# Nanobody mutations against an archaeal glutaredoxin domain-containing protein

The target is a glutaredoxin domain-containing protein from Archaea.

Target sequence: MSKILMYGTPTCGDCILAKQVFAEKNVDYDYIDISNDEDATKKAIELNNGMRRIPVIVFEDHSILVEPNREELLAKLG

Starting nanobody, numbered sequentially: QVQLQESGGGLVQPGGSLRLSCAASGSSIIDLSLGWYRQAPGKQRELVAAITSRLRLNYADSVKGRFTISRDNAKNTVYLQMNSLKPEDTAVYYCTAIDFRRREQYWGQGTQVTVSS

The predicted pose of the binder on its target:
């Protein structure tokens, strides 16, 4: 059971980057495609203080990364 | 579905203490990751403290050493003990829970904490 939620879209460059980093580190995550999903889109916006930016990545300790670069992702995964 | 209800907020002098409680209903919190956020007027909502189902802790730097999050799974309740309160701690405090199995995050209605002379 994964303890990471990622809200994103299949064509988003930052989302593709995050998926690649998770794959490199063998990190399991649950992907939520917000394309054509109004409820998922609202949740992603709420998590980012009302701003629509993707990906939004929620970790078990309640920390959130929004549009992270590779270095930020690696530091979080540690 | 989990419903969260906060209590324990109020007005307190600087240096004082408050204990916030968050009662959950609708489902057990045993497998949930629990937290407290706060939002002061004109500011973004920020994480204050979190406690995972395996009791791992995460605190904002601004509250470390002063605030303690705890959970009582038998009472279906999460707590935030706030000591050495400062005026900058004034905010609405929200209880939150993440259910990773259902891909859901739940929020309470919030409780006001005001730290003022």
């Amino acid at each position: 059971m994964s303890k990471i939620l990622m809200y994103g879209t299949p064509t988003c460059g930052d989302c593709i980057l995050a998926k690649q980093v998770f794959a490199e580190k063998n990190v399991d995550y649950d992907y939520i495609d917000i394309s054509n999903d109004e409820d998922a889109t609202k949740k992603a916006i709420e998590l980012n203080n009302g701003m629509r930016r993707i990906p939004v990545i929620v970790f078990e300790d309640h920390s959130i990364l929004v549009e992270p670069n590779r270095e930020e992702l690696l530091a979080k995964l540690g | 579905q989990v419903q969260l209800q906060e209590s324990g907020g109020g007005l307190v002098q600087p240096g004082g203490s408050l204990r916030l409680s968050c009662a959950a209903s609708g489902s057990s919190i045993i497998d949930l990751s629990l937290g407290w956020y706060r939002q002061a007027p004109g500011k973004q909502r920020e994480l204050v403290a979190a406690i995972t189902s395996r009791l791992r802790l995460n605190y904002a730097d601004s509250v470390k050493g002063r605030f303690t999050i705890s959970r009582d799974n038998a009472k279906n309740t999460v707590y935030l003990q706030m000591n050495s309160l400062k005026p900058e701690d004034t905010a609405v405090y929200y209880c939150t829970a993440i259910d990773f199995r259902r891909r859901e995050q739940y929020w309470g209605q919030g409780t006001q904490v005001t730290v003022s002379s």

All structures and binding outcomes here are a model's predictions, and none comes from an experiment.

## E104D

Glu104, in the nanobody's CDR3, forms a salt bridge with Lys43 on a target helix. This mutation shortens it to aspartate.

Predicted affinity is about the same, and the starting design remains the parent sequence. Asp104 makes the same salt bridge, so in this setting either acid appears able to reach the lysine.

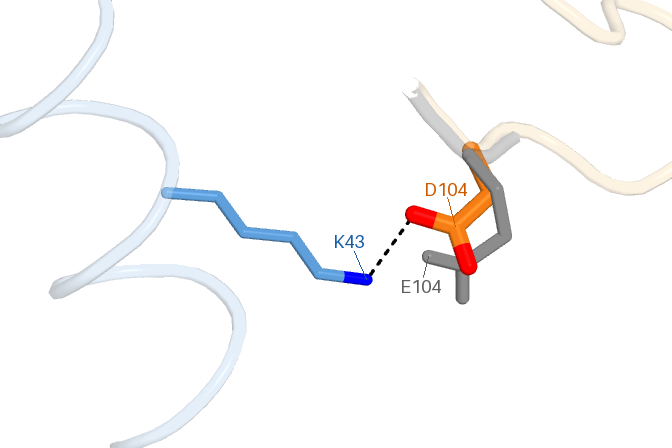
E104D beside target Lys43, with the old side chain in gray, the new one in orange and target residues in blue. In every panel, a dashed line is a polar contact in that particular model; the description keeps to bonds found in a majority of the models.

## L34E

Leu34 in CDR1 hydrogen bonds to target His62 through its backbone. Here it becomes glutamate.

The mutant is less likely to bind, by the model, and is dropped. It has no reliable docked position from which to read contacts. A charge may be poorly tolerated where a hydrophobic side chain helps hold the backbone in place.

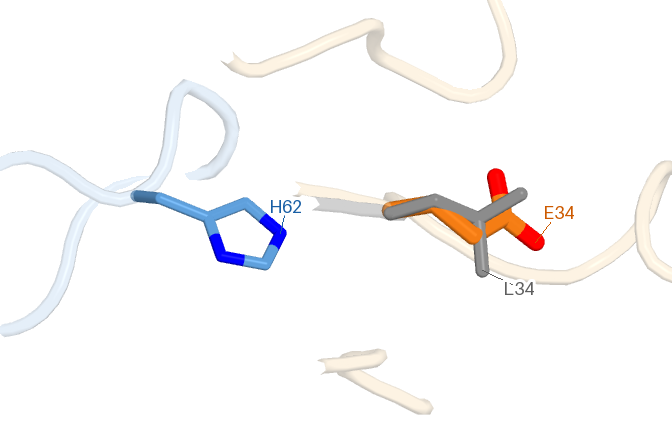
The L34E mutation with target His62.

## Q105V

Gln105 in CDR3 only grazes target Leu47 and His62. It is replaced with valine, which is smaller and nonpolar.

The modelled interface improves, and Q105V becomes the parent sequence. Val105 packs against Leu47 on the target helix, and a compact hydrocarbon probably suits that leucine better than a flexible amide does. Elsewhere, the nanobody's Thr96 gains a hydrogen bond to target His62, while its Arg103 loses a salt bridge to target Asp30.

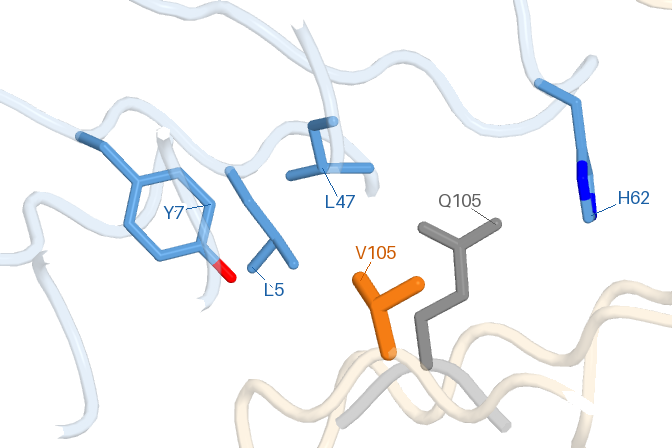
Q105V among target Leu5, Tyr7, Leu47 and His62.

## T96L

Thr96, at the base of CDR3, now hydrogen bonds to target His62. The mutation trades it for leucine, which has no hydroxyl.

This mutant outperforms the parent sequence in silico, so Q105V+T96L is carried forward. Leu96 packs against His62, and the nanobody's framework Tyr37 picks up a hydrogen bond to that histidine. Framework Trp107 also settles against target Leu47, although the nanobody's Glu104 lies near the like charge of target Asp39. Leucine seems to supply a nonpolar surface for the histidine ring while tyrosine takes over the polar role.

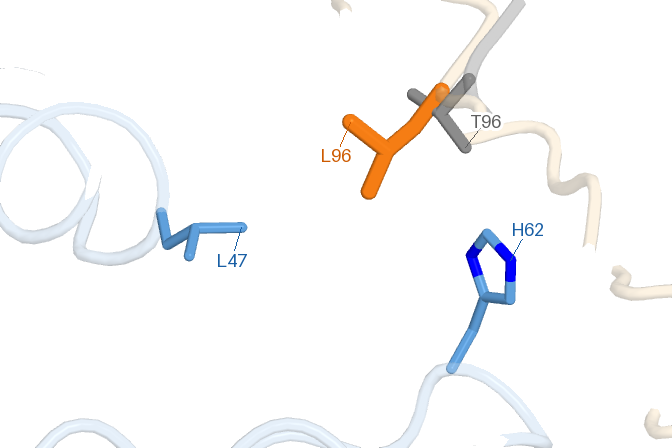
T96L with target Leu47 and His62.

## F100I

Phe100 in CDR3 lies across target Lys3, Ile4, Leu5 and Glu60, around the start of the first strand. It is changed to isoleucine.

Predicted affinity is far lower, and phenylalanine stays. Ile100 touches the same target residues and also Ser2, but the nanobody loses a hydrogen bond from Ser33 to target His62 and the packing of Trp107 on target Glu46. A flat ring may fit this surface in a way that a branched chain cannot, with effects on how the whole nanobody sits.

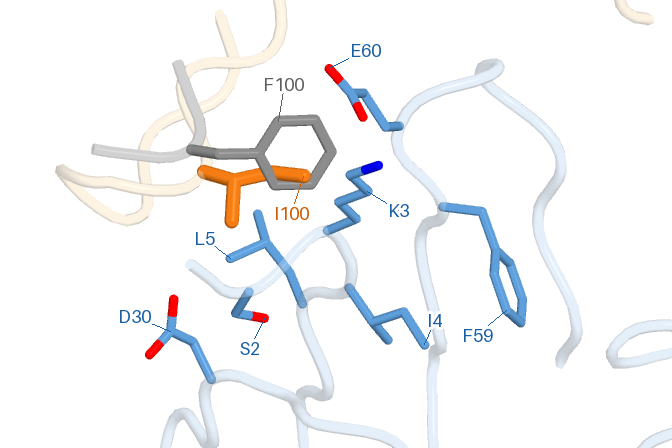
F100I with target Ser2, Lys3, Ile4, Leu5, Asp30, Phe59 and Glu60.

## L34F

Leu34, whose contact with target His62 is a backbone hydrogen bond, is now enlarged to phenylalanine.

The model finds the mutant about as likely to bind as the parent sequence, which is kept. Phe34 preserves the bond, and its neighbor Gly35 adds a backbone bond to the same histidine. Since the contact runs through the main chain, another hydrophobic side chain can apparently serve where glutamate does not.

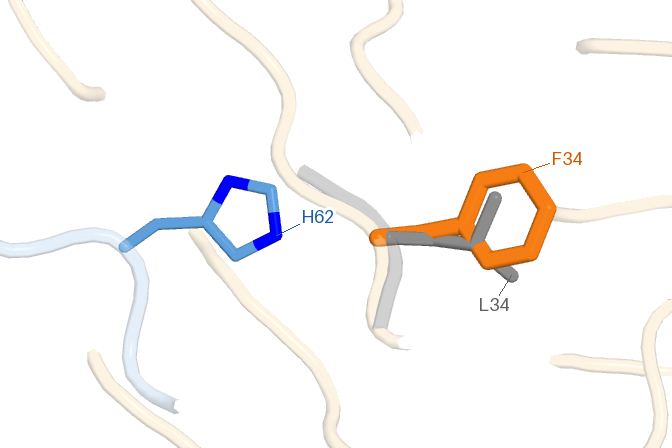
L34F shown with target His62.

## L34P

The same Leu34, bonded through its backbone to target His62, is replaced with proline.

The modelled interface deteriorates sharply, and the mutation is discarded. Pro34 hardly reaches His62. The nanobody's Ser33 loses its bond to the backbone of target Glu60, and Trp107 comes away from target Glu46 and Leu47. New CDR2 contacts, Thr52 with target Asp61 and Ser53 with Glu60, do not compensate. Proline lacks an amide hydrogen and restricts the main chain, which probably breaks the geometry that leucine and phenylalanine both allow.

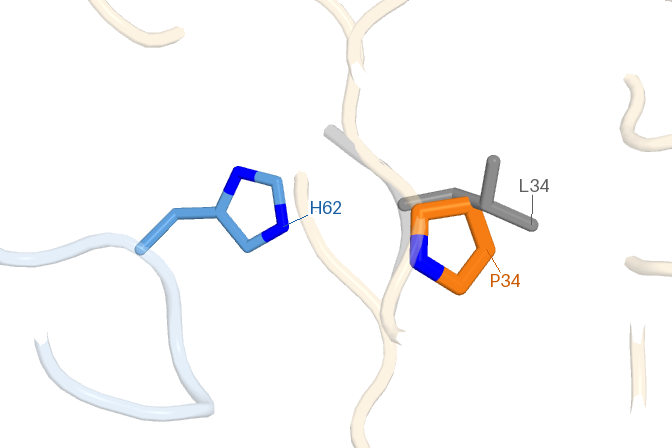
L34P and target His62.

## I98W

Ile98 in CDR3 packs against Val58 and His62, both on target strands. The mutation introduces the much larger tryptophan.

By the model, this mutant is far less likely to bind, so Ile98 is retained. No dependable binding arrangement emerges. The likeliest explanation is that an indole ring is too bulky for the space isoleucine fills.

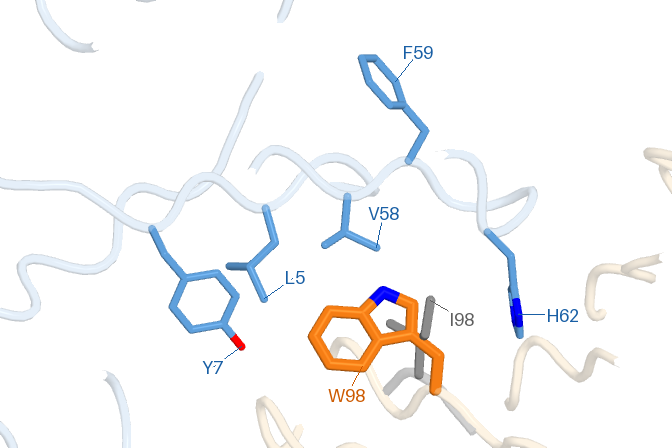
I98W among target Leu5, Tyr7, Val58, Phe59 and His62.

## T52N

Thr52 in CDR2 rests against Glu60 in a target loop. It becomes asparagine, another small polar residue.

The mutant underperforms in silico and is set aside. Asn52 still rests on Glu60, while the nanobody's Trp107 loses its contact with target Leu47. Nothing at the mutated position itself explains the decline.

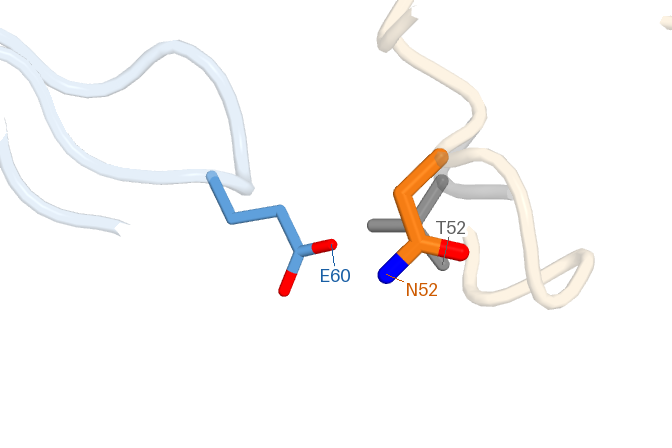
T52N next to target Glu60.

## S53K

Ser53 in CDR2 makes only slight contact with target Glu60. Lysine puts a long, positively charged side chain in its place.

Predicted affinity is lower, and the parent sequence is unchanged. Lys53 forms no salt bridge with Glu60 and ends up near target Lys3. Repulsion between the two lysines is a plausible cause: the acidic residue on this part of the target has a basic neighbor.

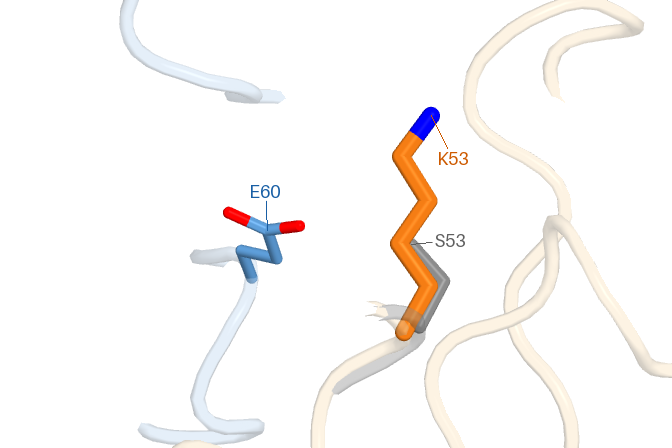
S53K with target Glu60.

## L96F

Leu96 packs against target His62. This mutant carries phenylalanine there.

The modelled interface deteriorates, so leucine is kept. Phe96 touches both His62 and Leu47 of the target, and the nanobody's Glu104 is no longer close to target Asp39, but Tyr37 loses the hydrogen bond to His62 that came with leucine. The larger ring may crowd the histidine and its partners, outweighing the extra packing.

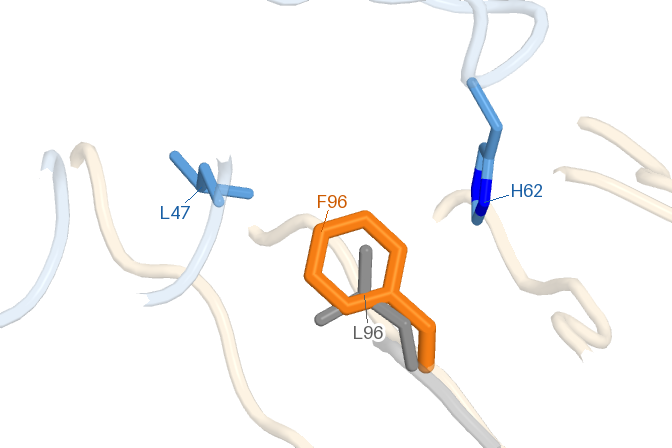
L96F with target Leu47 and His62.

## E104D on Q105V+T96L

In the current parent sequence, Glu104 lies near target Asp39 and no longer has its salt bridge to target Lys43. It is again shortened to aspartate.

This time predicted affinity is higher, and Q105V+T96L+E104D becomes the parent sequence. Asp104 remains near Asp39, but it packs against Lys43 and restores the salt bridge. The nanobody's Tyr37 also gains packing on target Ile64. The earlier swap exchanged one salt bridge for another, whereas this one recovers a missing interaction, which probably accounts for the different result.

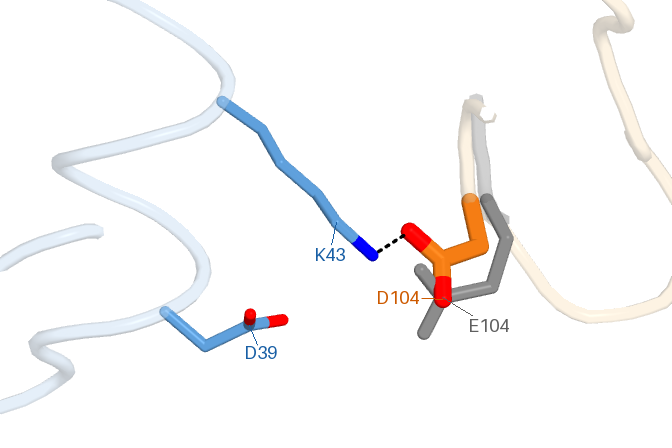
E104D with target Asp39 and Lys43.

## S33R

Ser33 in CDR1 hydrogen bonds to the backbone of target Glu60, and to target His62 through both its side chain and its backbone. It is mutated to arginine.

The mutant is less likely to bind, by the model, and is not kept. Arg33 forms a salt bridge with Glu60 and retains the backbone bond to His62, but it gives up the serine's side-chain bonds and approaches target Lys3. The nanobody also loses the packing of Asn58 on target Asp61 and of Arg103 on target Leu5. A salt bridge beside a like charge seems a poor trade for the short hydrogen bonds of a hydroxyl.

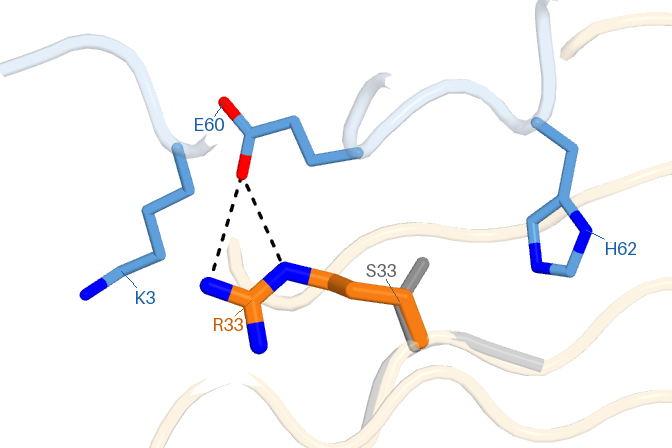
S33R with target Lys3, Glu60 and His62.

## L96T

Leu96, packed against target His62, is returned to the original threonine.

The mutant underperforms by a wide margin in silico, and Leu96 stays. Thr96 hydrogen bonds to His62 again, but the nanobody's Tyr37 loses a hydrogen bond to that histidine and its packing on target Ile64. Ala50 gains contact with target Asp61 and Asp104 moves clear of target Asp39, yet neither offsets the loss. Of the three residues tried at position 96, only leucine supports that Tyr37 bond, suggesting that a medium-sized aliphatic side chain fits best.

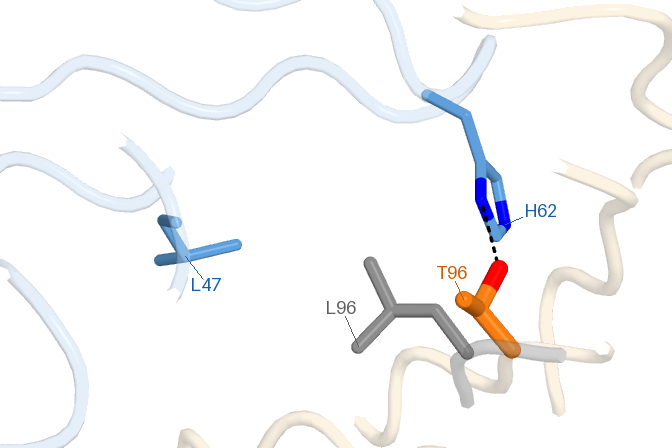
L96T with target Leu47 and His62.

## R103I

Arg103 in CDR3 lies against target Leu5 and Asp30 and hydrogen bonds to the backbone of target Tyr31. Isoleucine removes its charge and much of its length.

Predicted affinity is essentially level, and the parent sequence stands. Ile103 packs on target Asp30 and Ile32, while the nanobody's Tyr37 loses contact with target Ile64. Nonpolar packing along this strand appears to be enough, without a positive charge.

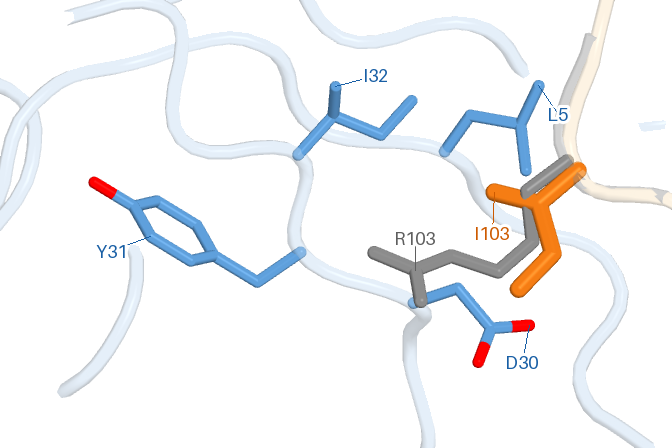
R103I with target Leu5, Asp30, Tyr31 and Ile32.

## T52N on Q105V+T96L+E104D

Thr52 still rests against target Glu60, and asparagine is tried again now that Asp104 is present.

The modelled interface holds steady, and the mutation is not adopted. Asn52 keeps the Glu60 contact, and the nanobody gains salt bridges from Arg54 to target Glu60 and from Arg103 to target Asp30. Trp107 stays on target Leu47 this time, so the earlier penalty may reflect the surrounding sequence more than asparagine itself.

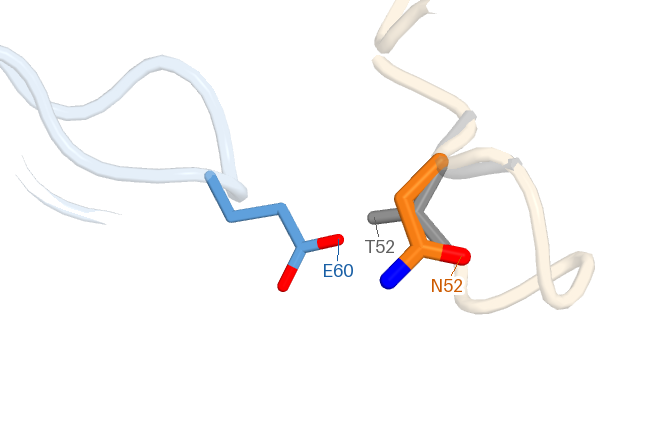
T52N beside target Glu60.

## T52E

Thr52, in contact with target Glu60, is changed to glutamate.

The mutant performs about as well as the parent sequence in silico, and threonine stays. Glu52 packs on target Glu60 and Asp61 despite the like charge, and the nanobody's Ser53 gains a hydrogen bond to Glu60. Its Tyr37, Asn58 and Trp107 lose their packing on target Ile64, Asp61 and Leu47, respectively. The contacts do not explain why these costs leave the prediction unchanged.

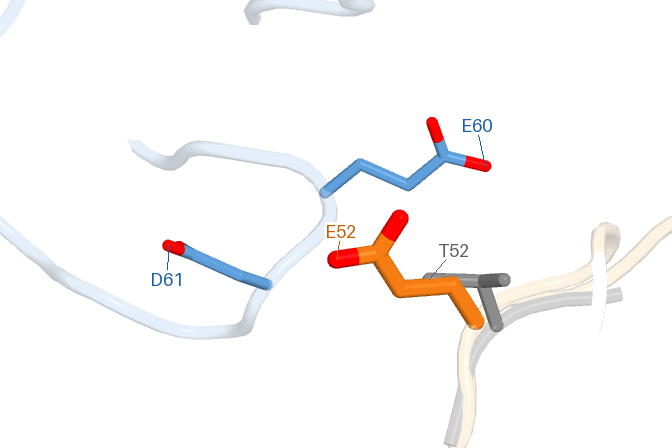
T52E with target Glu60 and Asp61.

## R103K

Arg103, which touches target Leu5 and Asp30 and bonds to the backbone of target Tyr31, becomes lysine.

By the model, binding is neither more nor less likely, and arginine is retained. Lys103 packs on target Leu5, Asp30 and Ile32, and trades the backbone bond for a salt bridge with Asp30. Arginine, isoleucine and lysine all fare alike, which suggests that covering this surface matters more than any particular polar contact.

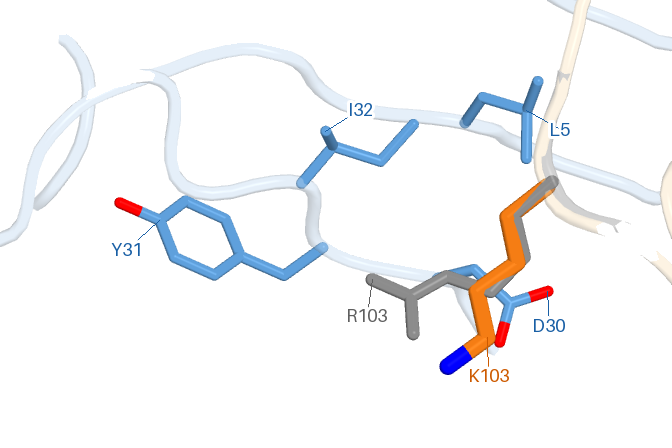
R103K with target Leu5, Asp30, Tyr31 and Ile32.

## The resulting design

The best design is T96L+E104D+Q105V, with all three mutations in CDR3. Its predicted affinity is far higher than that of the starting nanobody, and its interface is modelled with confidence.

Final sequence: QVQLQESGGGLVQPGGSLRLSCAASGSSIIDLSLGWYRQAPGKQRELVAAITSRLRLNYADSVKGRFTISRDNAKNTVYLQMNSLKPEDTAVYYCLAIDFRRRDVYWGQGTQVTVSS

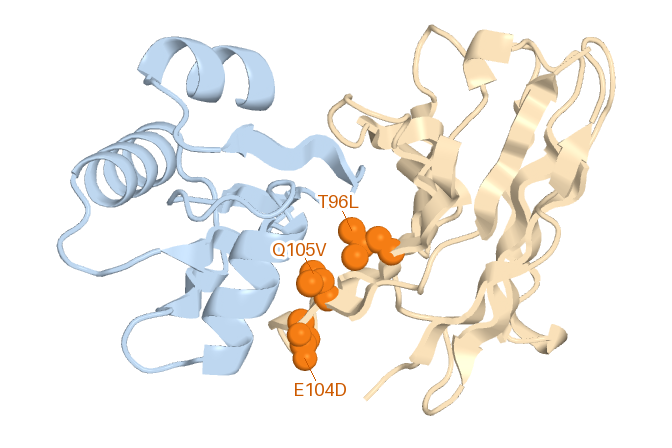
The whole final complex, with the target in pale blue, the nanobody in pale orange and the side chains that differ from the start as orange spheres.

## What the predictions favor

The modelled interface centers on target His62. The nanobody's Ser33, Leu34 and Tyr37 hydrogen bond to it, while Tyr37, Leu47, Ala50, Leu96 and Ile98 pack around it. The predictions favor a small hydroxyl at nanobody position 33, a hydrophobic residue with a free backbone amide at 34, and medium-sized aliphatic side chains at 96 and 98. At 100, the ring of phenylalanine is strongly preferred to isoleucine over target Lys3, Ile4, Leu5 and Glu60.

Along the target helix, the model favors a compact nonpolar residue at nanobody position 105 against target Leu47 and, once Leu96 and Val105 are present, a short acid at 104 to pair with target Lys43. Framework Arg45 and Trp107 also contact this region, though neither is tested by mutation. Position 103 accepts basic or aliphatic side chains, and 52 is tolerant in the final background.

The predictions argue against proline or glutamate at 34, aromatic bulk at 96 or 98, and threonine at 96. They also disfavor long basic residues at 33 or 53, which lie near target Glu60 but bring their charge close to target Lys3.